User: The target is a PqqD family protein from Parvularculaceae, possibly a single domain of it.

Target sequence: MYVVPDRVVAAPVPEGVAILNTQTNRYYTLNSVGEYIWRGLCDGQTSDVIIAGLAETYDVEASRAEADLSALLSQLENAGLIAQSNEPA

Starting nanobody, numbered sequentially: QVQLQESGGGLVQAGGSLRLSCAASGSTSSIFYMGWYRQAPGKEREFVAGIDRYGTTNYADSVKGRFTISRDNDTVYLQMNSLKPEDTAVYYCAASNSNLFVDEPDFDYWGQGTQVTVSS

Predicted structure:
Amino acid sequence: MYVVPDRVVAAPVPEGVAILNTQTNRYYTLNSVGEYIWRGLCDGQTSDVIIAGLAETYDVEASRAEADLSALLSQLENAGLIAQSNEPA
Amino acid sequence: QVQLQESGGGLVQAGGSLRLSCAASGSTSSIFYMGWYRQAPGKEREFVAGIDRYGTTNYADSVKGRFTISRDNDTVYLQMNSLKPEDTAVYYCAASNSNLFVDEPDFDYWGQGTQVTVSS
């Protein structure tokens, strides 16, 4: 499960969403389906829920949605915009 | 490599319509996102509209309800209705292999631009 750290702030822009990592002072922009995925992460949705929502909302194969999500999660994690949470239930 | 070629620009009276096209050629299977930017004289380049491979669209507030972006594989279209003199600009097609940009959006590929002139 991924979480958005408190050090990360986001604001809407015409192209989608602008995201600031306040720890590094680096700024990023997500657009299109990347914004959809980001909002799901902010709402605390799991990868499975986000994948299902993508497939249903955009009428795409679940395997395509999974691949696109996996790629974006890696980019977001490498930028410090999300972190994994492995806390036991 | 990807090349982008715009077409459809021209002179039109206020209230009129134009349809811009942008054809991508080359290594196009990697393109995730295509869009349009414009630059008016004396102004900074601004986002107009974008569309990804899922068909998800984004529009600048100034064009919402008047412009429609659509995509057919590697060709993107911008239908511009109810044109105003302030829409006068050079319109640039842009494409990116991803939708996460560092700092400002900096697309991997840009067209040369097509002039749109709206007379009153």

Model: Every structure and effect described here is computed, and none comes from a binding measurement.

User: The first round is D52G. In CDR2, Asp52 touches the target's Ser32 and hydrogen-bonds to its Val33 backbone. What happens?

Model: Predicted binding is reduced, and no reliable pose emerges. Glycine has no side chain, so it probably leaves the start of this target helix without a polar partner.

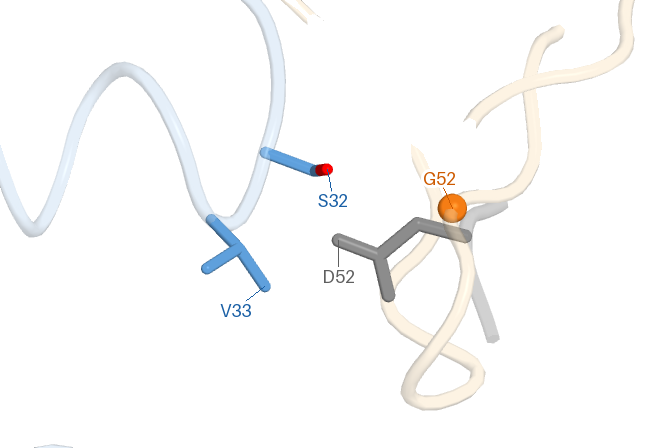
D52G near the target's Ser32 and Val33, with the old side chain gray, the new one orange and target residues blue. Each close-up shows one of several predicted models, with close polar atoms joined by dashes; the text goes by what most predictions agree on, which may be fewer bonds.

User: What about N58Y/Y59M? The binder's Asn58 contacts the target's Glu15 and hydrogen-bonds to its Ser32 backbone, while Tyr59 grazes the target's Pro14.

Model: The pair is disfavored by the calculation, and the pose becomes uncertain. A bulky ring may be unable to replace the amide's hydrogen bond, though neither substitution is tested alone.

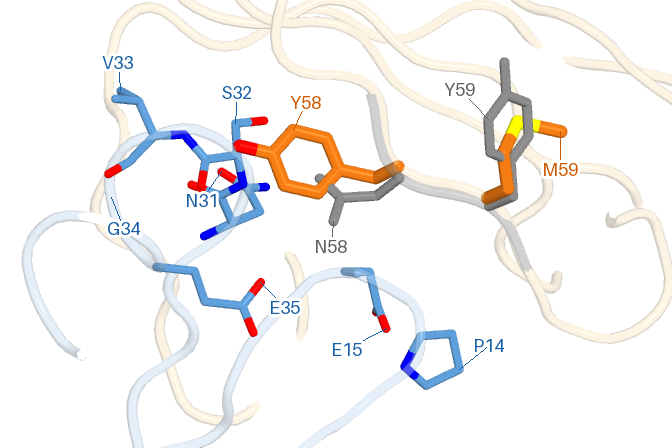
N58Y/Y59M overlaid on the earlier pose, near the target's Pro14, Glu15 and Ser32.

User: And F101H/V102P in CDR3? Phe101 pairs backbone to backbone with the target's Thr29, and Val102 rests against its Tyr28.

Model: Predicted binding is essentially unchanged, so the starting design remains the incumbent. His101 keeps the pairing and adds a hydrogen bond to the target's Asn31, while Pro102 still meets Tyr28. Backbone pairing can plausibly tolerate different side chains.

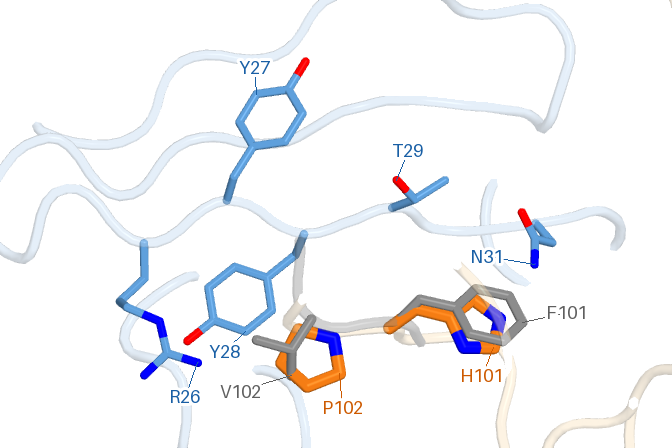
F101H/V102P beside the target's Tyr28, Thr29 and Asn31.

User: How does D52E fare, lengthening the acid beside the target's Ser32 and Val33?

Model: It is predicted to be neutral and is not kept. Glu52 trades those contacts for one with the target's Asn31, and the binder's Arg53 gains a salt bridge to the target's Asp68. The gains may offset the losses.

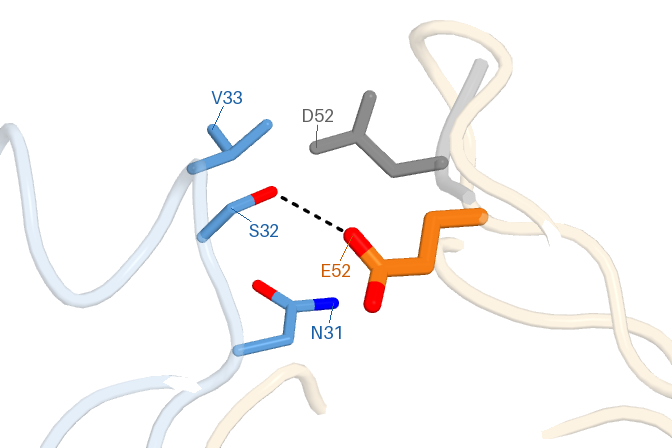
D52E with the target's Asn31, Ser32 and Val33.

User: Next is T56V/N58Y/N97D. The binder's Thr56 and Asn58 both touch the target's Ser32, Asn58 also meets Glu15, and Asn97 in CDR3 has no stable partner.

Model: Computed binding goes down, with no dependable pose. N58Y recurs from the second round, which makes it a suspect without proving it responsible.

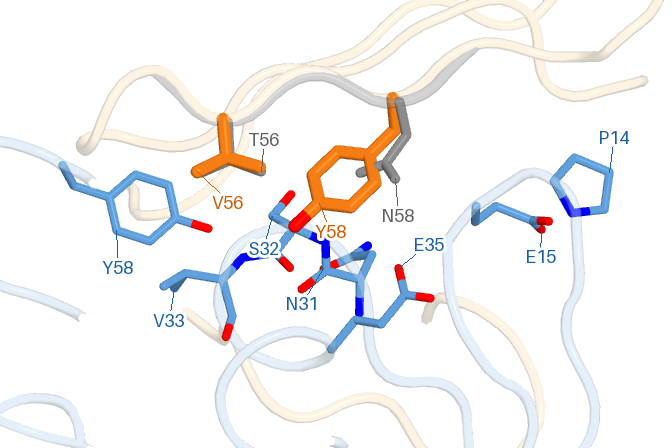
N58Y and T56V overlaid on the earlier pose, near the target's Glu15 and Ser32.

User: What of Y54K/S98G/D103Y? Tyr54 in CDR2 nestles among the target's Val33, Tyr58, Val60 and Asp68, hydrogen-bonding to the last. In CDR3, Ser98 skims the target's Gln75, and Asp103 lies along its Tyr27, backbones paired.

Model: The combination is predicted to weaken binding, and its placement is uncertain. Lysine probably covers that largely hydrophobic patch less well than a ring, though the other substitutions may contribute.

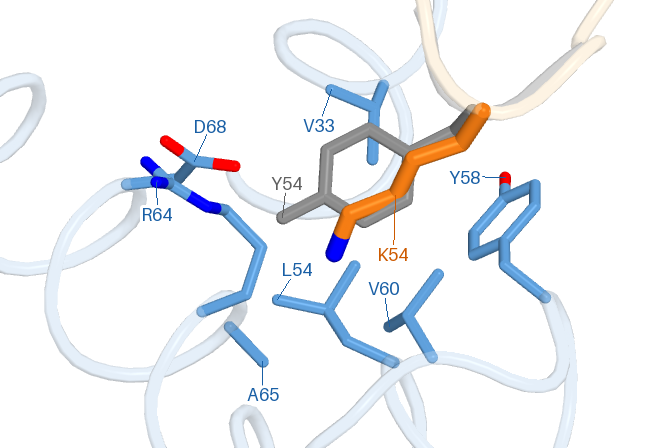
Y54K overlaid on the earlier pose, among the target's Val33, Tyr58, Val60 and Asp68.

User: And S98Y/L100A? Ser98 hardly reaches the target's Gln75, while Leu100 sits among its Tyr28, Leu30, Gln75 and Leu76.

Model: This is predicted to be deleterious, again without a settled pose. Alanine likely underfills the hydrophobic pocket between the target's strand and helix, but the added tyrosine could also interfere.

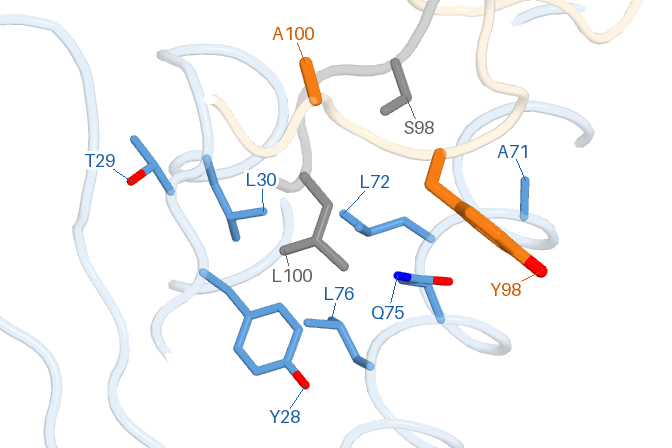
L100A and S98Y near the target's Tyr28, Leu30, Gln75 and Leu76.

User: What does N99I do? Asn99, in CDR3, hydrogen-bonds to the backbone of the target's Asn31.

Model: Predicted binding is greatly improved, and this becomes the incumbent. Ile99 lies against the target's Asp68 and Leu72, and both it and Leu100 gain backbone hydrogen bonds to the target's Gln75. A branched hydrophobic side chain seems to seat the loop against the helix, outweighing the lost bond.

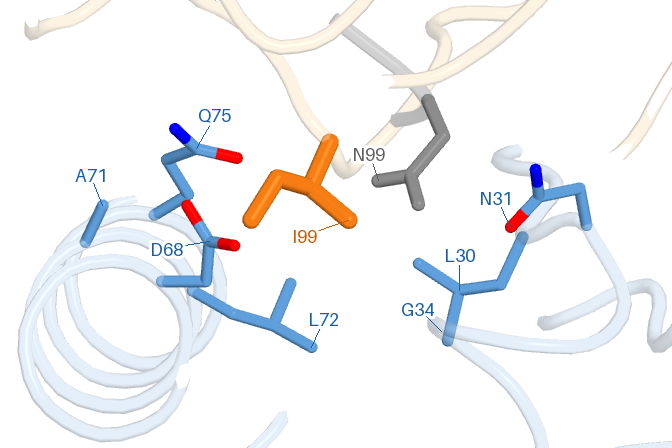
N99I with the target's Asn31, Asp68, Leu72 and Gln75.

User: Then comes F101L/V102P/D103E, at the residues running along the target's Thr29, Tyr28 and Tyr27, respectively.

Model: It is favored by the calculation, and all three join Ile99 in the incumbent. The strand contacts persist, while in CDR1 Phe32 picks up contact with the target's Asp68 and Tyr33 with its Asn31. Proline may stiffen the loop, but no single substitution can take the credit.

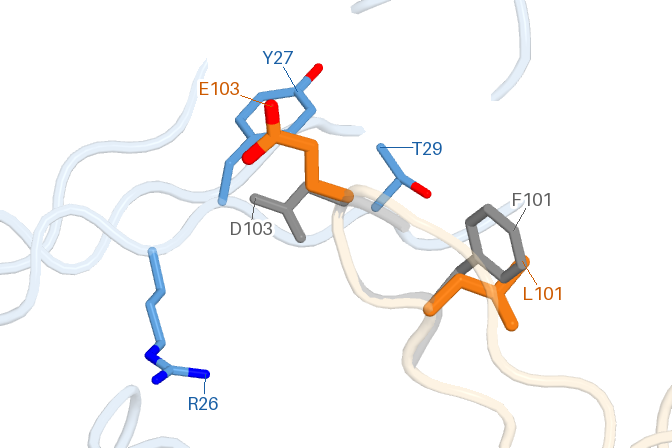
F101L and D103E alongside the target's Tyr27 and Thr29.

User: How about Y33L/D52Y/N97Y? The binder's Tyr33 touches the target's Asn31, Asp52 now hydrogen-bonds to that same residue, and Asn97 brushes the target's Gln75.

Model: Computed binding goes down sharply, and no convincing pose remains. Changing both partners of Asn31 may dismantle a polar cluster, although Tyr97 could share the blame.

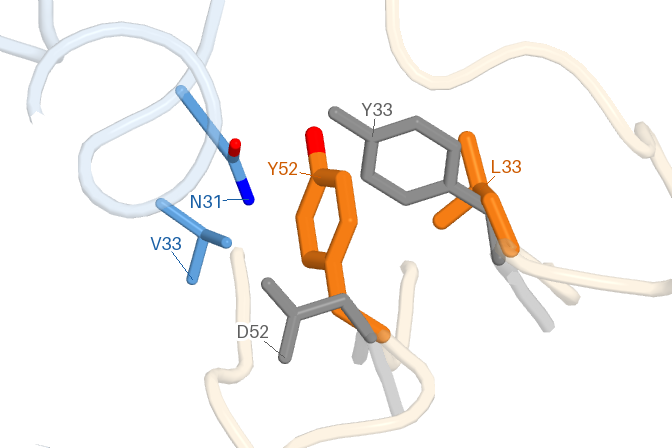
D52Y and Y33L near the target's Asn31 and Val33.

User: And Y54D/N97D? Tyr54 covers the target's Val33, Tyr58 and Val60 and bonds to its Asp68; Asn97 has only its faint Gln75 contact.

Model: Predicted binding is greatly reduced. Asp54 leaves that patch and hydrogen-bonds to the target's Ser32, while Asp97 still only grazes Gln75. The binder's Phe32 and Tyr33 lose their Asp68 and Asn31 contacts. Replacing a ring with an acid near the acidic Asp68 is the likelier cause.

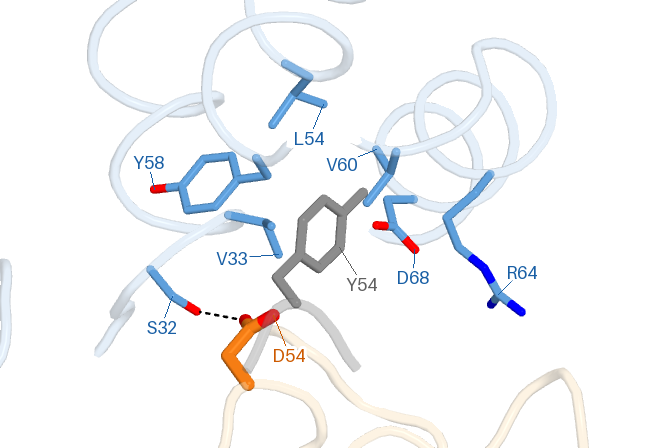
Y54D with the target's Ser32, Val33, Tyr58, Val60 and Asp68.

User: What happens with I99Y, where isoleucine meets the target's Asp68, Leu72 and Gln75?

Model: It is strongly disfavored by the calculation, leaving no trustworthy pose. Since isoleucine also outperforms asparagine, the site appears to suit a compact hydrophobic group, with too little room for tyrosine.

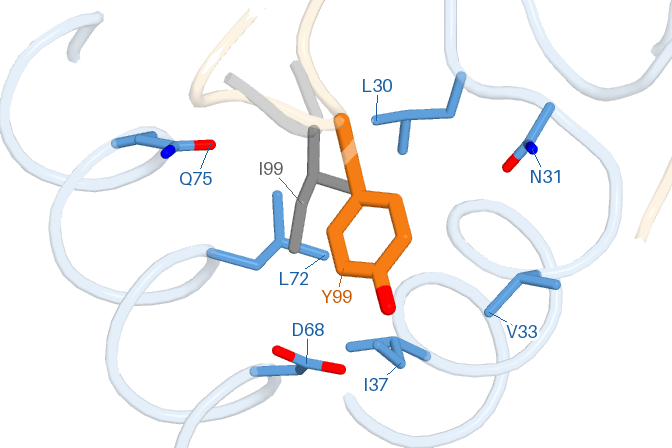
I99Y near the target's Asp68, Leu72 and Gln75.

User: And E103W? Glu103 lies against the target's Tyr27 and pairs with its backbone.

Model: This is predicted to weaken binding greatly. Trp103 keeps the Tyr27 contacts and also reaches the target's Ala18 and Thr29. However, the binder's Phe32, Tyr33 and Pro102 lose their contacts with Asp68, Asn31 and Tyr28, respectively. The large ring may gain local contact by shifting the rest of the binder.

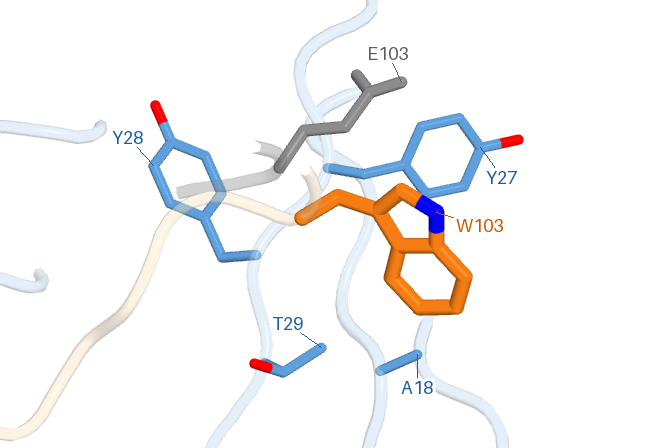
E103W with the target's Ala18, Tyr27 and Thr29.

User: Next is N97Q/L100F/L101V. Asn97 skims the target's Gln75, and Leu101 pairs with its Thr29. Leu100 fills the target pocket, now including Leu81, and its backbone bonds to Gln75.

Model: Computed binding goes down. Phe100 extends to the target's Ala79 but loses the Gln75 bond, while Gln97 gains one. Val101 touches the target's Thr29, Leu30 and Asn31, and Tyr33 bonds to Asn31. Yet the binder's Phe32, Ile99 and Pro102 slip off Val33, Asp68 and Tyr28, respectively, perhaps because the ring displaces the loop.

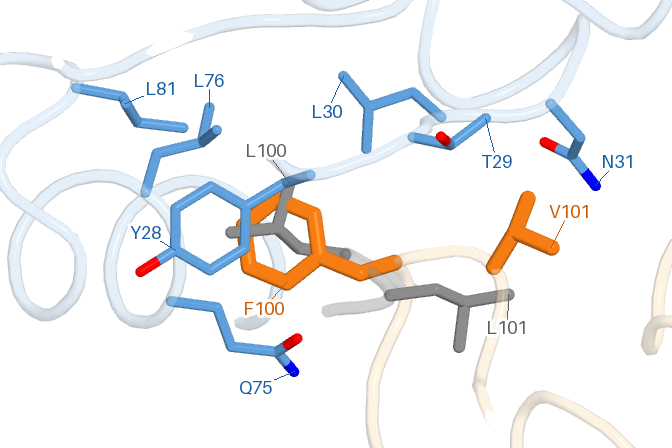
L100F and L101V with the target's Tyr28, Thr29, Leu30, Gln75 and Leu76.

User: What about S98H/L100F, changing the serine at the edge of the target's Gln75 and that same pocket leucine?

Model: The pair is predicted to be highly deleterious. His98 leans on Gln75, Asn97 bonds to it, and Leu101 gains contact with the target's Thr29. Phe100 occupies the pocket but again lacks the Gln75 bond. As before, Ile99 leaves the target's Asp68 and Phe32 its Val33; Tyr33 also leaves Asn31. The repetition points toward phenylalanine, though it is never tested alone.

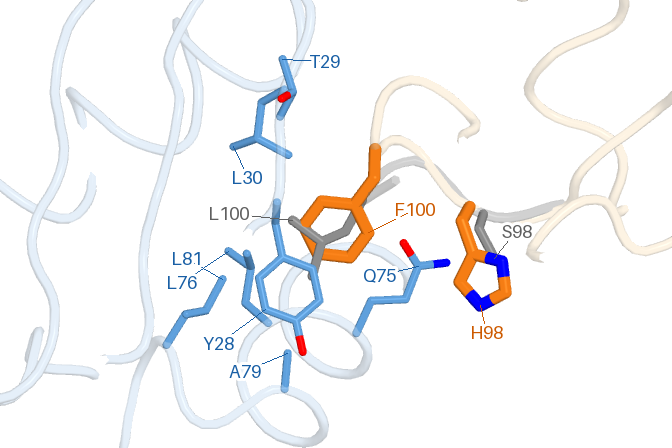
L100F and S98H near the target's Tyr28, Leu30, Gln75 and Leu76.

User: And T56G? In the incumbent, this CDR2 threonine only lightly touches the target's Asn31, Ser32 and Val33.

Model: Predicted binding is reduced. Gly56 makes no lasting contact, and the binder's Phe32 loses the target's Asp68. Glycine may loosen CDR2, so even a peripheral residue can matter.

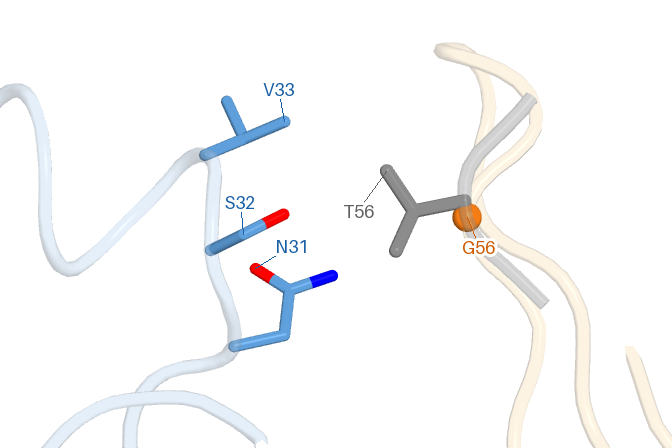
T56G near the target's Asn31, Ser32 and Val33.

User: How does D52E/S98A/L101V fare? Asp52 bonds to the target's Asn31, Ser98 brushes its Gln75, and Leu101 pairs with its Thr29.

Model: It is disfavored by the calculation. Glu52 bonds to the target's Asn31 and Ser32, Ala98 and Val101 keep their predecessors' contacts, and Tyr54 reaches the target's Arg64. But the binder's Phe32 and Tyr33 lose Asp68 and Asn31. Those losses may outweigh the gains; which substitution causes them is unclear.

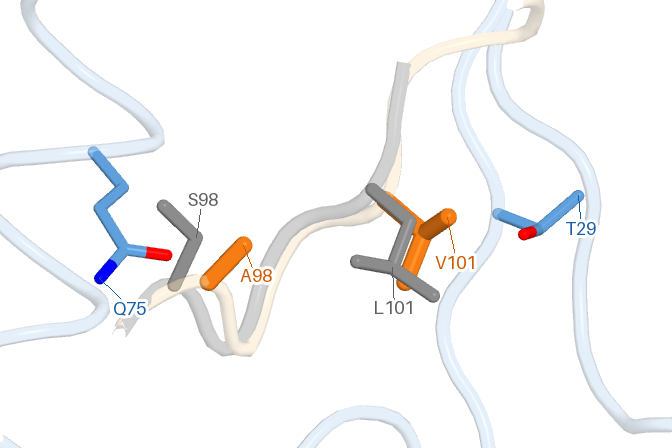
L101V and S98A with the target's Thr29 and Gln75.

User: And S96T/S98L in CDR3? Ser96 has no regular target contact, and Ser98 just reaches the target's Gln75.

Model: The pair is predicted to strengthen binding and becomes the incumbent. Thr96 stays off the target and Leu98 still only grazes Gln75, while the binder's Tyr33 gains a hydrogen bond to the target's Asn31. The local contacts don't explain the gain; an effect on loop shape is possible.

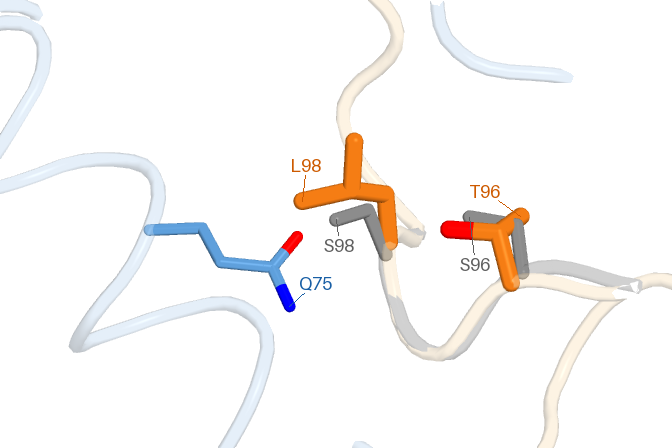
S98L and S96T near the target's Gln75.

User: Which design is best overall?

Model: The one carrying S96T/S98L/N99I/F101L/V102P/D103E. Its modelled interface is confident, and its predicted binding is far better than the starting design's.

Final sequence: QVQLQESGGGLVQAGGSLRLSCAASGSTSSIFYMGWYRQAPGKEREFVAGIDRYGTTNYADSVKGRFTISRDNDTVYLQMNSLKPEDTAVYYCAATNLILLPEEPDFDYWGQGTQVTVSS

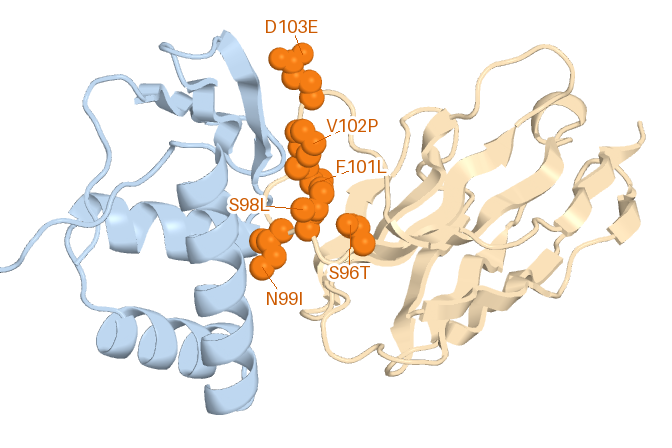
The final complex, with the target pale blue, the binder pale orange and side chains that differ from the start as orange spheres.

User: What does this target want from a binder?

Model: The predictions favor a CDR3 that bridges the target's strand and helix with medium-sized hydrophobic side chains. Ile99, the clearest single gain, meets the target's Asp68 and Leu72, and Leu100 fills the pocket of its Tyr28, Leu30, Leu76 and Leu81. Both backbones bond to the target's Gln75. Binder positions 101 to 103 follow the target's Thr29 to Tyr27, largely through backbone pairing, with leucine, proline and glutamate the preferred combination.

Elsewhere, the predictions favor keeping Tyr54 on the target's Val33, Tyr58, Val60 and Asp68, with Phe32 alongside, and Tyr33 and an acid at 52 as polar partners for the target's Asn31.

They disfavor tyrosine at binder position 99, tryptophan at 103, and glycine at 52 or 56. Less certainly, since these occur only in combinations, they disfavor alanine or phenylalanine at 100, a charge at 54 and tyrosine at 58. Extra local contact tends not to pay when CDR1 loses its hold on the target.